A nanobody against a plasmid stabilization system protein

The target is a plasmid stabilization system protein from Desulfovibrionaceae.

Target sequence: MLIKWAESAHRDIAAILRYFIEIQEKDVGQHLVKRLFATVDILAEFPNSGRPGQVKGTRELVIPDQSYVLVYKVTDHVEIARVLHSRQRWP

Starting nanobody, numbered sequentially rather than by an antibody scheme: QVQLVETGGGLVQTGGSLRLSCKASGRNLNRYSIGWFRQAPGKERDFVAKIYWIVGYTTYADSVKGRFTISRDNASNMVYLLMNNLKPEDTAVYYCAAGEWFVTSPYNARYYDYWGQGTQVTVSS

Folding the sequences together gives this model.
């Protein structure tokens, strides 16, 4: 399936990378973002892997070991809506 | 806004190795996946490999996995495709391409907006 990233999800990725640079953990942030990209590629094949999301019409996939959640929609494509730390409020 | 120039094609024997190079020029390369596609005569362009500039995340077509390696050099803005254990079926024109990773499909050249001129790779039996 086609993958699209919402503008908010672009900003979430950038914010993650910036945060880890600011705390002097650049390599941790890069590893996390590589895992996020790999997980999203899996969703292209298995789009229903996440649980039904808190917002109607969305799904959520928890990234193990990293305390992050992908919030996404499945239509004729997979749209990544947000990339949130598990302690961030959502919606 | 991305320009791509391939080099390194040529004639090589079955089992041999070849390294292709792609010089990328442009602003905001972190927005892009840089990839290699190949086109044999009478066939469509097939995905070979890609790398996301932003963090070096790589993906390979099943037919080349374990034989080909994509890499980048941030200092020189180069992308490389190291091709080992080459087979006659690897014979094709190889293209370097760039597309935004914000919209992607694993196999689809349609989502790559910028293309190099191509370089011929011929694997003799």
């Amino acid at each position: 399936m086609l993958i699209k990233w919402a503008e908010s999800a672009h900003r979430d990725i950038a914010a993650i990378l910036r945060y880890f640079i600011e705390i002097q953990e650049k390599d941790v942030g890069q590893h996390l973002v590589k895992r996020l990209f790999a997980t999203v590629d899996i969703l292209a094949e298995f789009p229903n892997s996440g649980r039904p999301g808190q917002v109607k019409g969305t799904r959520e996939l928890v990234i193990p070991d990293q305390s992050y959640v992908l919030v996404y929609k499945v239509t004729d494509h997979v749209e990544i809506a947000r990339v949130l730390h598990s302690r961030q409020r959502w919606p | 806004q991305v320009q791509l120039v391939e080099t390194g094609g040529g004639l090589v024997q079955t089992g041999g190795s070849l390294r292709l190079s792609c010089k990328a020029s442009g602003r905001n390369l972190n927005r892009y996946s840089i990839g290699w596609f190949r086109q044999a005569p009478g066939k469509e362009r097939d995905f070979v490999a890609k790398i996301y500039w932003i963090v070096g995340y790589t993906t390979y077509a099943d037919s080349v996995k374990g034989r080909f390696t994509i890499s980048r050099d941030n200092a020189s803005n180069m992308v490389y495709l190291l091709m080992n254990n080459l087979k006659p079926e690897d014979t094709a024109v190889y293209y370097c391409a760039a597309g935004e990773w914000f919209v992607t499909s694993p196999y689809n050249a349609r989502y790559y907006d910028y293309w190099g001129q191509g370089t011929q790779v011929t694997v003799s039996s």

Every structure and every change in binding that follows comes from computation, not from measurement.

Mutant 1. Replacing F with Y at position 102 and V with F at position 103 of the binder produces far looser predicted binding than the starting design, our first incumbent. In that design's CDR3, F102 makes a backbone hydrogen bond with target W5 and rests against H10, while V103 lies against target L2 and K4. The mutant cannot be placed reliably. Added bulk may disturb this close pairing of chains, but we cannot say which replacement is responsible.

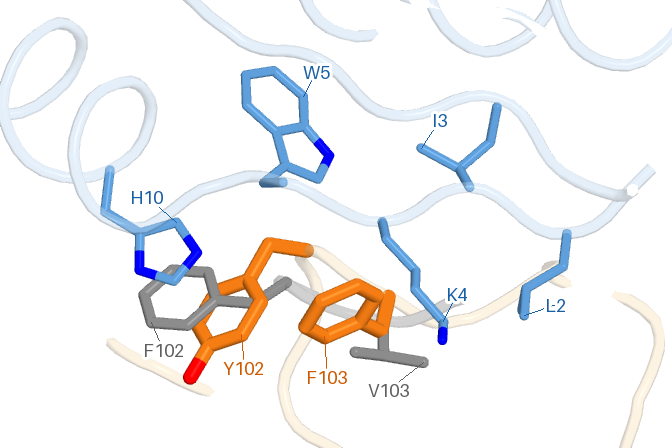
F to Y at position 102 and V to F at position 103, overlaid on the earlier pose near target L2, K4, W5 and H10, with old side chains gray, new ones orange and target residues blue. Here and below, any dashes link polar atoms that lie close in one sampled model; the text goes by what most predictions agree on, which may be fewer bonds.

Mutant 2. We set Y to F at position 57, T to E at position 59 and S to G at position 105 against the incumbent, and predicted binding is far inferior. Binder Y57 hydrogen-bonds to target D41, T59 grazes that same aspartate, and S105 grazes target L2. No dependable complex emerges for the mutant. Removing a hydroxyl and adding a negative charge beside D41 are both plausible causes.

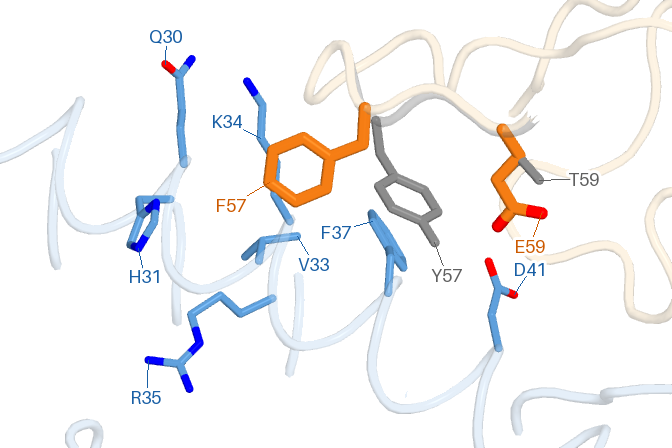
Y to F at position 57 and T to E at position 59, overlaid on the earlier pose near target F37 and D41.

Mutant 3. With V to I at position 55 and W to M at position 101, the binder is predicted to perform far worse than the incumbent. V55 nestles among target L17, Q30, V33, K34 and F37, and W101 meets target W5, I13 and F37. Both replacements are hydrophobic, yet the binding mode becomes uncertain, which suggests that shape matters at one or both sites.

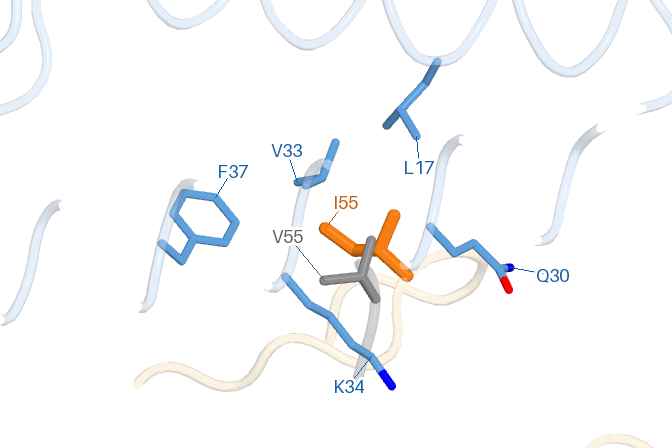
V to I at position 55, among target L17, Q30, V33, K34 and F37.

Mutant 4. Introduced into the binder, Y to W at position 52 and Y to F at position 57 give a predicted affinity that is severely compromised. Both tyrosines touch target F37 in the incumbent. A larger ring might crowd that spot, and F57 cannot hydrogen-bond to target D41, but without a trustworthy model of the mutant these remain guesses.

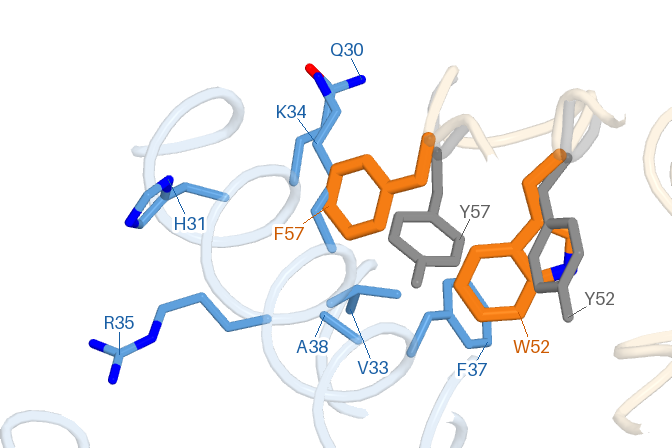
Y to W at position 52 and Y to F at position 57, overlaid on the earlier pose near target K34, F37 and A38.

Mutant 5. The mutant with Y to I at position 52 and F to R at position 102 is expected to bind more avidly than the incumbent. I52 keeps the contact with target F37. R102 keeps the backbone bond to target W5 and now leans on that tryptophan instead of H10, which binder W101 picks up. Arginine's flat, charged tip generally suits aromatic rings, though either replacement could supply the gain. Both are carried forward.

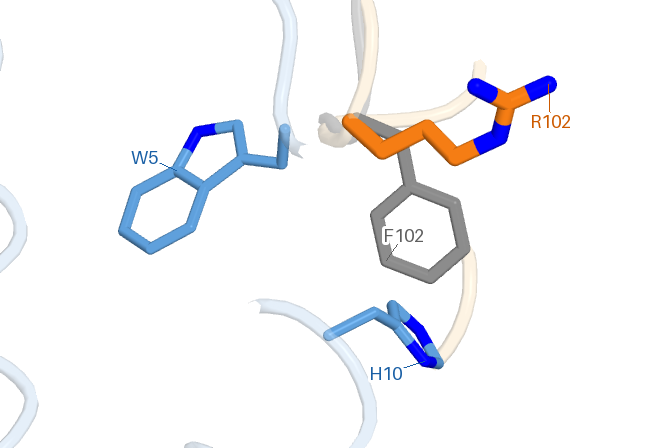
F to R at position 102, beside target W5 and H10.

Mutant 6. Next comes V to A at position 103: predicted binding worsens. In the incumbent, the valine sits against target K4, whereas alanine only brushes target L2 and I3. A single methyl group is probably too short to reach the hydrocarbon stem of the lysine, and valine stays.

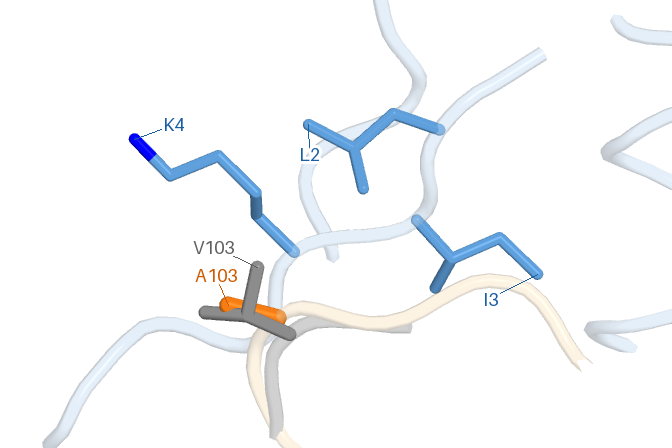
V to A at position 103, beside target L2, I3 and K4.

Mutant 7. T to S at position 104, compared with the incumbent, produces tighter predicted binding. Both residues form a backbone hydrogen bond with target I3, but serine gives up the threonine's packing against that residue. The contacts do not explain why this should help. S104 becomes part of the incumbent.

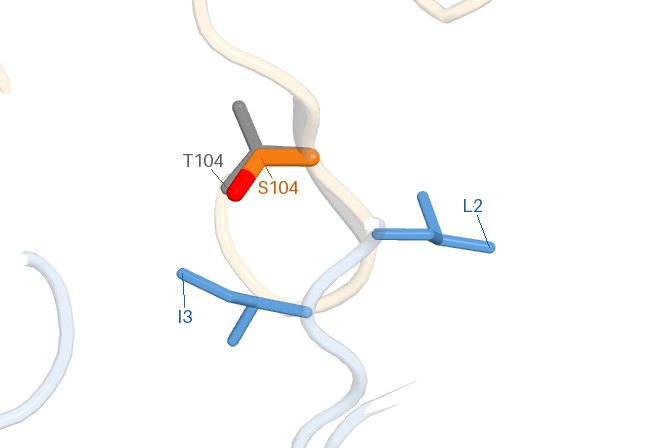
T to S at position 104, beside target L2 and I3.

Mutant 8. When R to E at position 102 is set against the incumbent, its computed binding is far inferior. Arginine lies against target W5 and shares a backbone bond with it; with glutamate, no convincing arrangement is found. A carboxylate is likely a poor partner for the electron-rich face of a tryptophan.

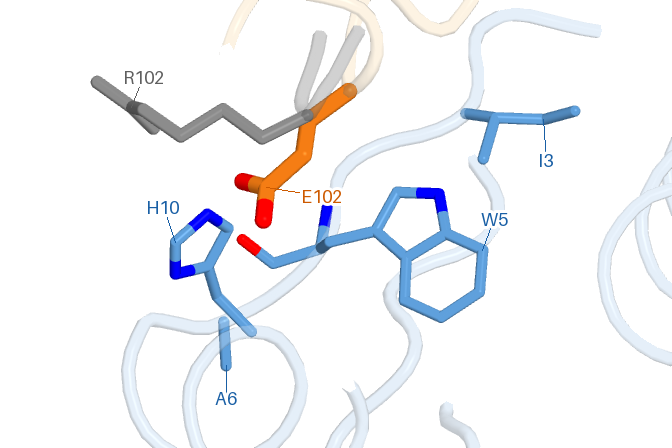
R to E at position 102, overlaid on the earlier pose near target W5 and H10.

Mutant 9. With S to H at position 104, the binder is predicted to perform on par with the incumbent. Histidine preserves the backbone bond to target I3, adds packing against it, and hydrogen-bonds to target D41. The cost of burying a polar ring may cancel what these contacts offer. We keep the serine.

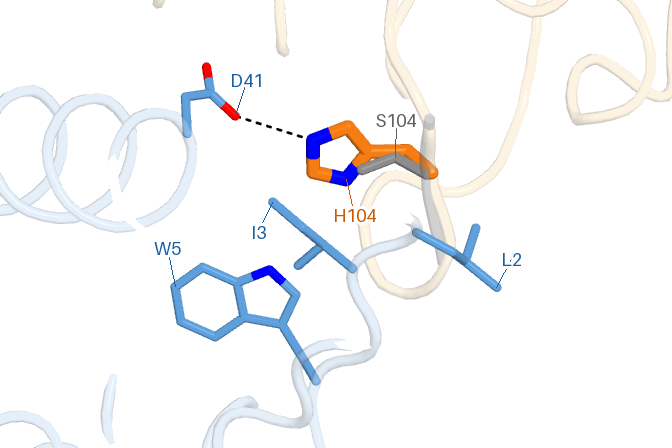
S to H at position 104, near target I3, W5 and D41.

Mutant 10. Introduced together, V to M at position 55, S to Y at position 104 and Y to G at position 111 leave the modelled affinity badly compromised. M55 retains only target V33 and F37 from the valine's cluster, binder I54 loses target L17, and G111 lets go of target L2. There are gains too: Y104 meets target I3 and hydrogen-bonds to D41, while binder K50, Y57 and V103 make new contacts with target D41, A38 and L2 respectively. The lost hydrophobic fit may outweigh all of these, although no single replacement can be blamed.

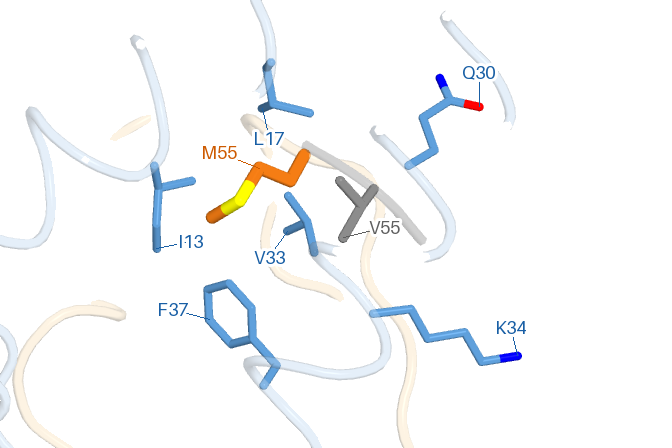
V to M at position 55, among target L17, Q30, V33, K34 and F37.

Mutant 11. The combination of R to L at position 31, T to M at position 59 and E to D at position 100 is expected to bind more avidly than the incumbent. Position 31 still just skims target H10, and position 100 still has no lasting contact. M59, however, settles against target D41, which threonine hardly reached. Binder K50 gains a salt bridge to that aspartate, and binder P106 closes onto target I3 and D41. A snugger fit around D41 may be the explanation, but the credit goes to the set, and all three are carried forward.

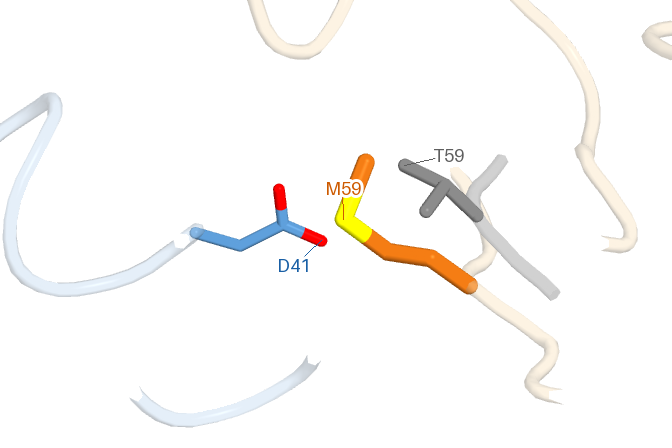
T to M at position 59, beside target D41.

Mutant 12. Now consider Y to M at position 57: predicted binding worsens sharply. The tyrosine stretches along a target helix, covering K34, F37, A38 and D41 and hydrogen-bonding to the last. Methionine has neither ring nor hydroxyl, and the mutant has no reliable placement. This replacement stands alone, so here we can assign the loss to position 57.

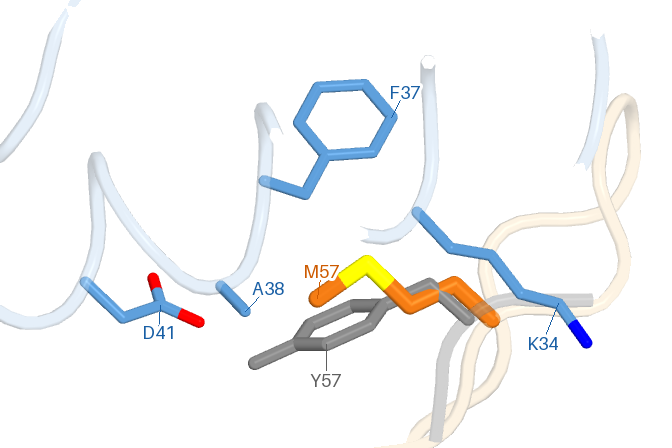
Y to M at position 57, beside target K34, F37, A38 and D41.

Mutant 13. K to H at position 50 with Y to E at position 57 produces far looser predicted binding than the incumbent. Both original residues engage target D41, through a salt bridge and a hydrogen bond respectively. The mutant's geometry is uncertain, but histidine is shorter than lysine and mostly neutral, and glutamate would presumably repel the aspartate.

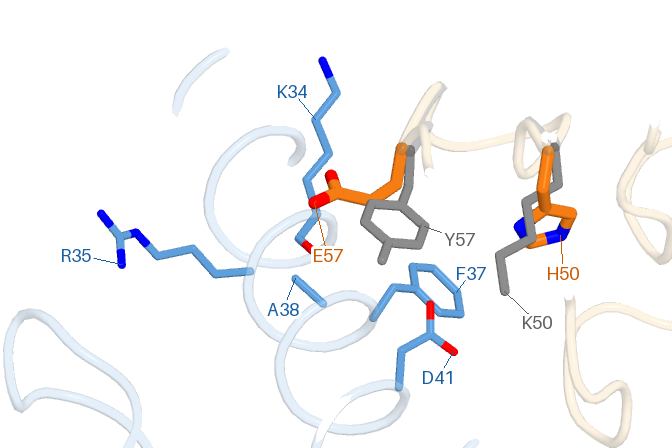
K to H at position 50 and Y to E at position 57, overlaid on the earlier pose near target K34, F37 and D41.

Mutant 14. We compare S to F at position 104 with the incumbent and find its computed binding far inferior. The backbone bond to target I3 survives, but binder P106 loses its contacts with target I3, D41 and A44. The phenyl ring may push the loop out of place. Size alone is an unlikely reason, since histidine is tolerated here, perhaps because it can hydrogen-bond to target D41.

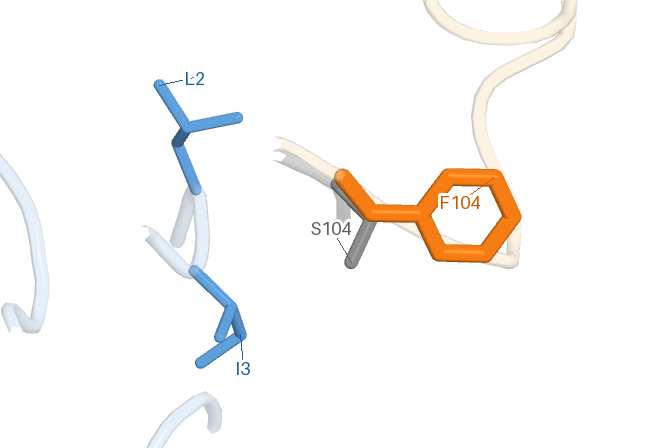
S to F at position 104, beside target L2 and I3.

Mutant 15. Carrying Y to M at position 57, W to A at position 101 and S to V at position 105, the binder is predicted to perform far worse than the incumbent. No credible complex is obtained. We have seen that M57 alone is enough for such a loss. Alanine also removes the ring that spans target W5, H10, I13 and F37, whereas S105 only brushes target M1; the separate costs at these two positions are unknown.

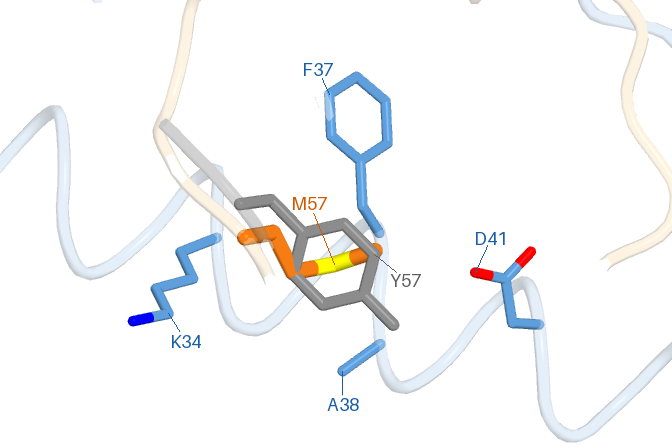
Y to M at position 57, with target K34, F37, A38 and D41.

Mutant 16. Introduced into the binder, R to F at position 102 and P to V at position 106 give a greatly reduced predicted affinity. In the incumbent, R102 now touches both W5 and H10 of the target. Phenylalanine keeps the backbone bond but rests only on H10. V106 merely grazes target D41, where proline meets I3, D41 and A44. Either loss could account for the result.

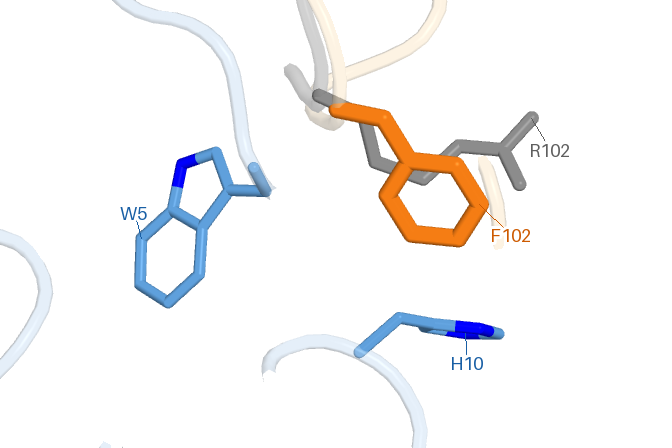
R to F at position 102, beside target W5 and H10.

Mutant 17. The mutant with P to T at position 106 and Y to F at position 111 is expected to bind about as well as the incumbent. F111 still covers target L2, so the hydroxyl seems dispensable. T106 hardly reaches target D41 and gives up the proline's other contacts, with no evident net penalty. That casts suspicion on position 102 in the previous mutant, without proving the case. The incumbent is unchanged.

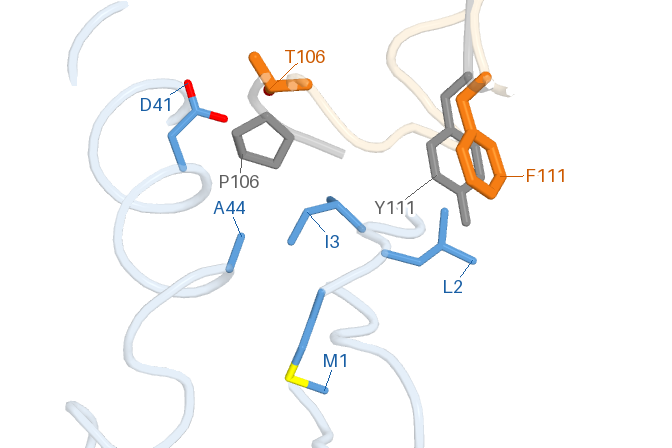
P to T at position 106 and Y to F at position 111, near target L2, I3, D41 and A44.

Mutant 18. We turn to S to Y at position 105: predicted binding worsens greatly. Serine scarcely meets target M1, while tyrosine contacts target M1, I3 and A44 and makes a backbone bond with I3. Its binder neighbors S104, P106 and Y107 gain contacts too. In CDR2, however, K50 loses its salt bridge to target D41, I54 loses target F37, and V55 loses target K34. Accommodating the ring in one loop appears to unseat the other.

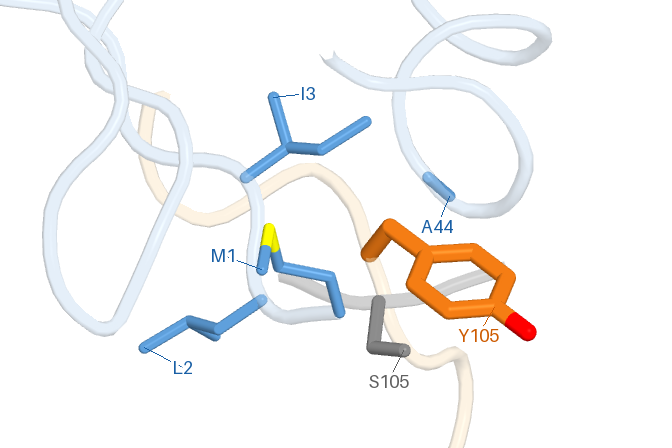
S to Y at position 105, near target M1, I3 and A44.

Mutant 19. R to S at position 102, compared with the incumbent, produces far looser predicted binding. Serine keeps the backbone bond and some contact with target W5, but no longer reaches H10, and binder P106 slips off target D41. Backbone pairing is apparently not enough, and arginine's reach and charge may both contribute. R102 stays.

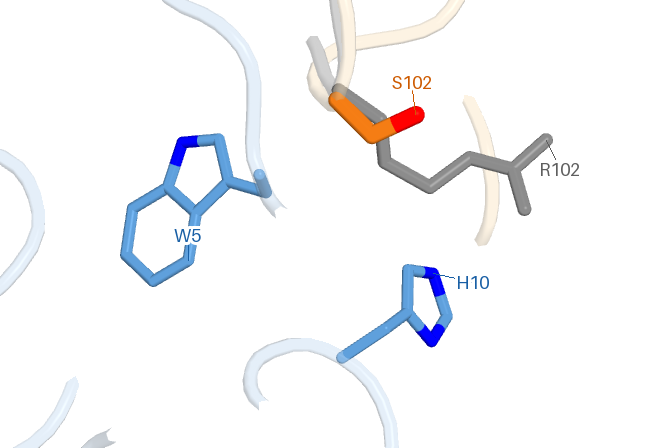
R to S at position 102, beside target W5 and H10.

The best design overall is mutant 11, which has a confidently modelled interface and is predicted to bind far better than the start. It carries R to L at position 31, Y to I at position 52, T to M at position 59, E to D at position 100, F to R at position 102 and T to S at position 104.

Final sequence: QVQLVETGGGLVQTGGSLRLSCKASGRNLNLYSIGWFRQAPGKERDFVAKIIWIVGYTMYADSVKGRFTISRDNASNMVYLLMNNLKPEDTAVYYCAAGDWRVSSPYNARYYDYWGQGTQVTVSS

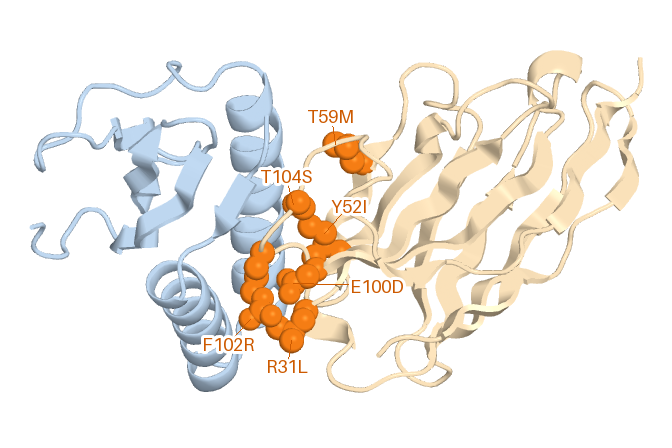
The whole final complex, with the target pale blue, the binder pale orange and the side chains that differ from the start as orange spheres.

So what does this target want from a binder? On its helices, the predictions favor a fitted hydrophobic cluster around target F37, supplied by binder I52, I54, V55, Y57 and W101. The case for tyrosine at position 57 is the most direct; V55 and W101 are only ever replaced in combination. Beside that cluster, target D41 takes a hydrogen bond from binder Y57, a salt bridge from K50 and packing from M59.

Along the target's first strand, the predictions favor a CDR3 whose backbone pairs with target W5 and I3 through binder positions 102 and 104. The preferred side chains are arginine at 102, valine over alanine at 103, and serine or histidine at 104. A ring at binder position 111 covers target L2, and phenylalanine there is tolerated together with threonine at 106.

The things to avoid in the binder are glutamate or serine at 102, phenylalanine at 104, tyrosine at 105, the loss of Y57 and, probably, acidic residues facing target D41. Additional contacts do not by themselves improve predicted binding: the favored design keeps CDR2 seated on the helices while CDR3 stays paired with the strand.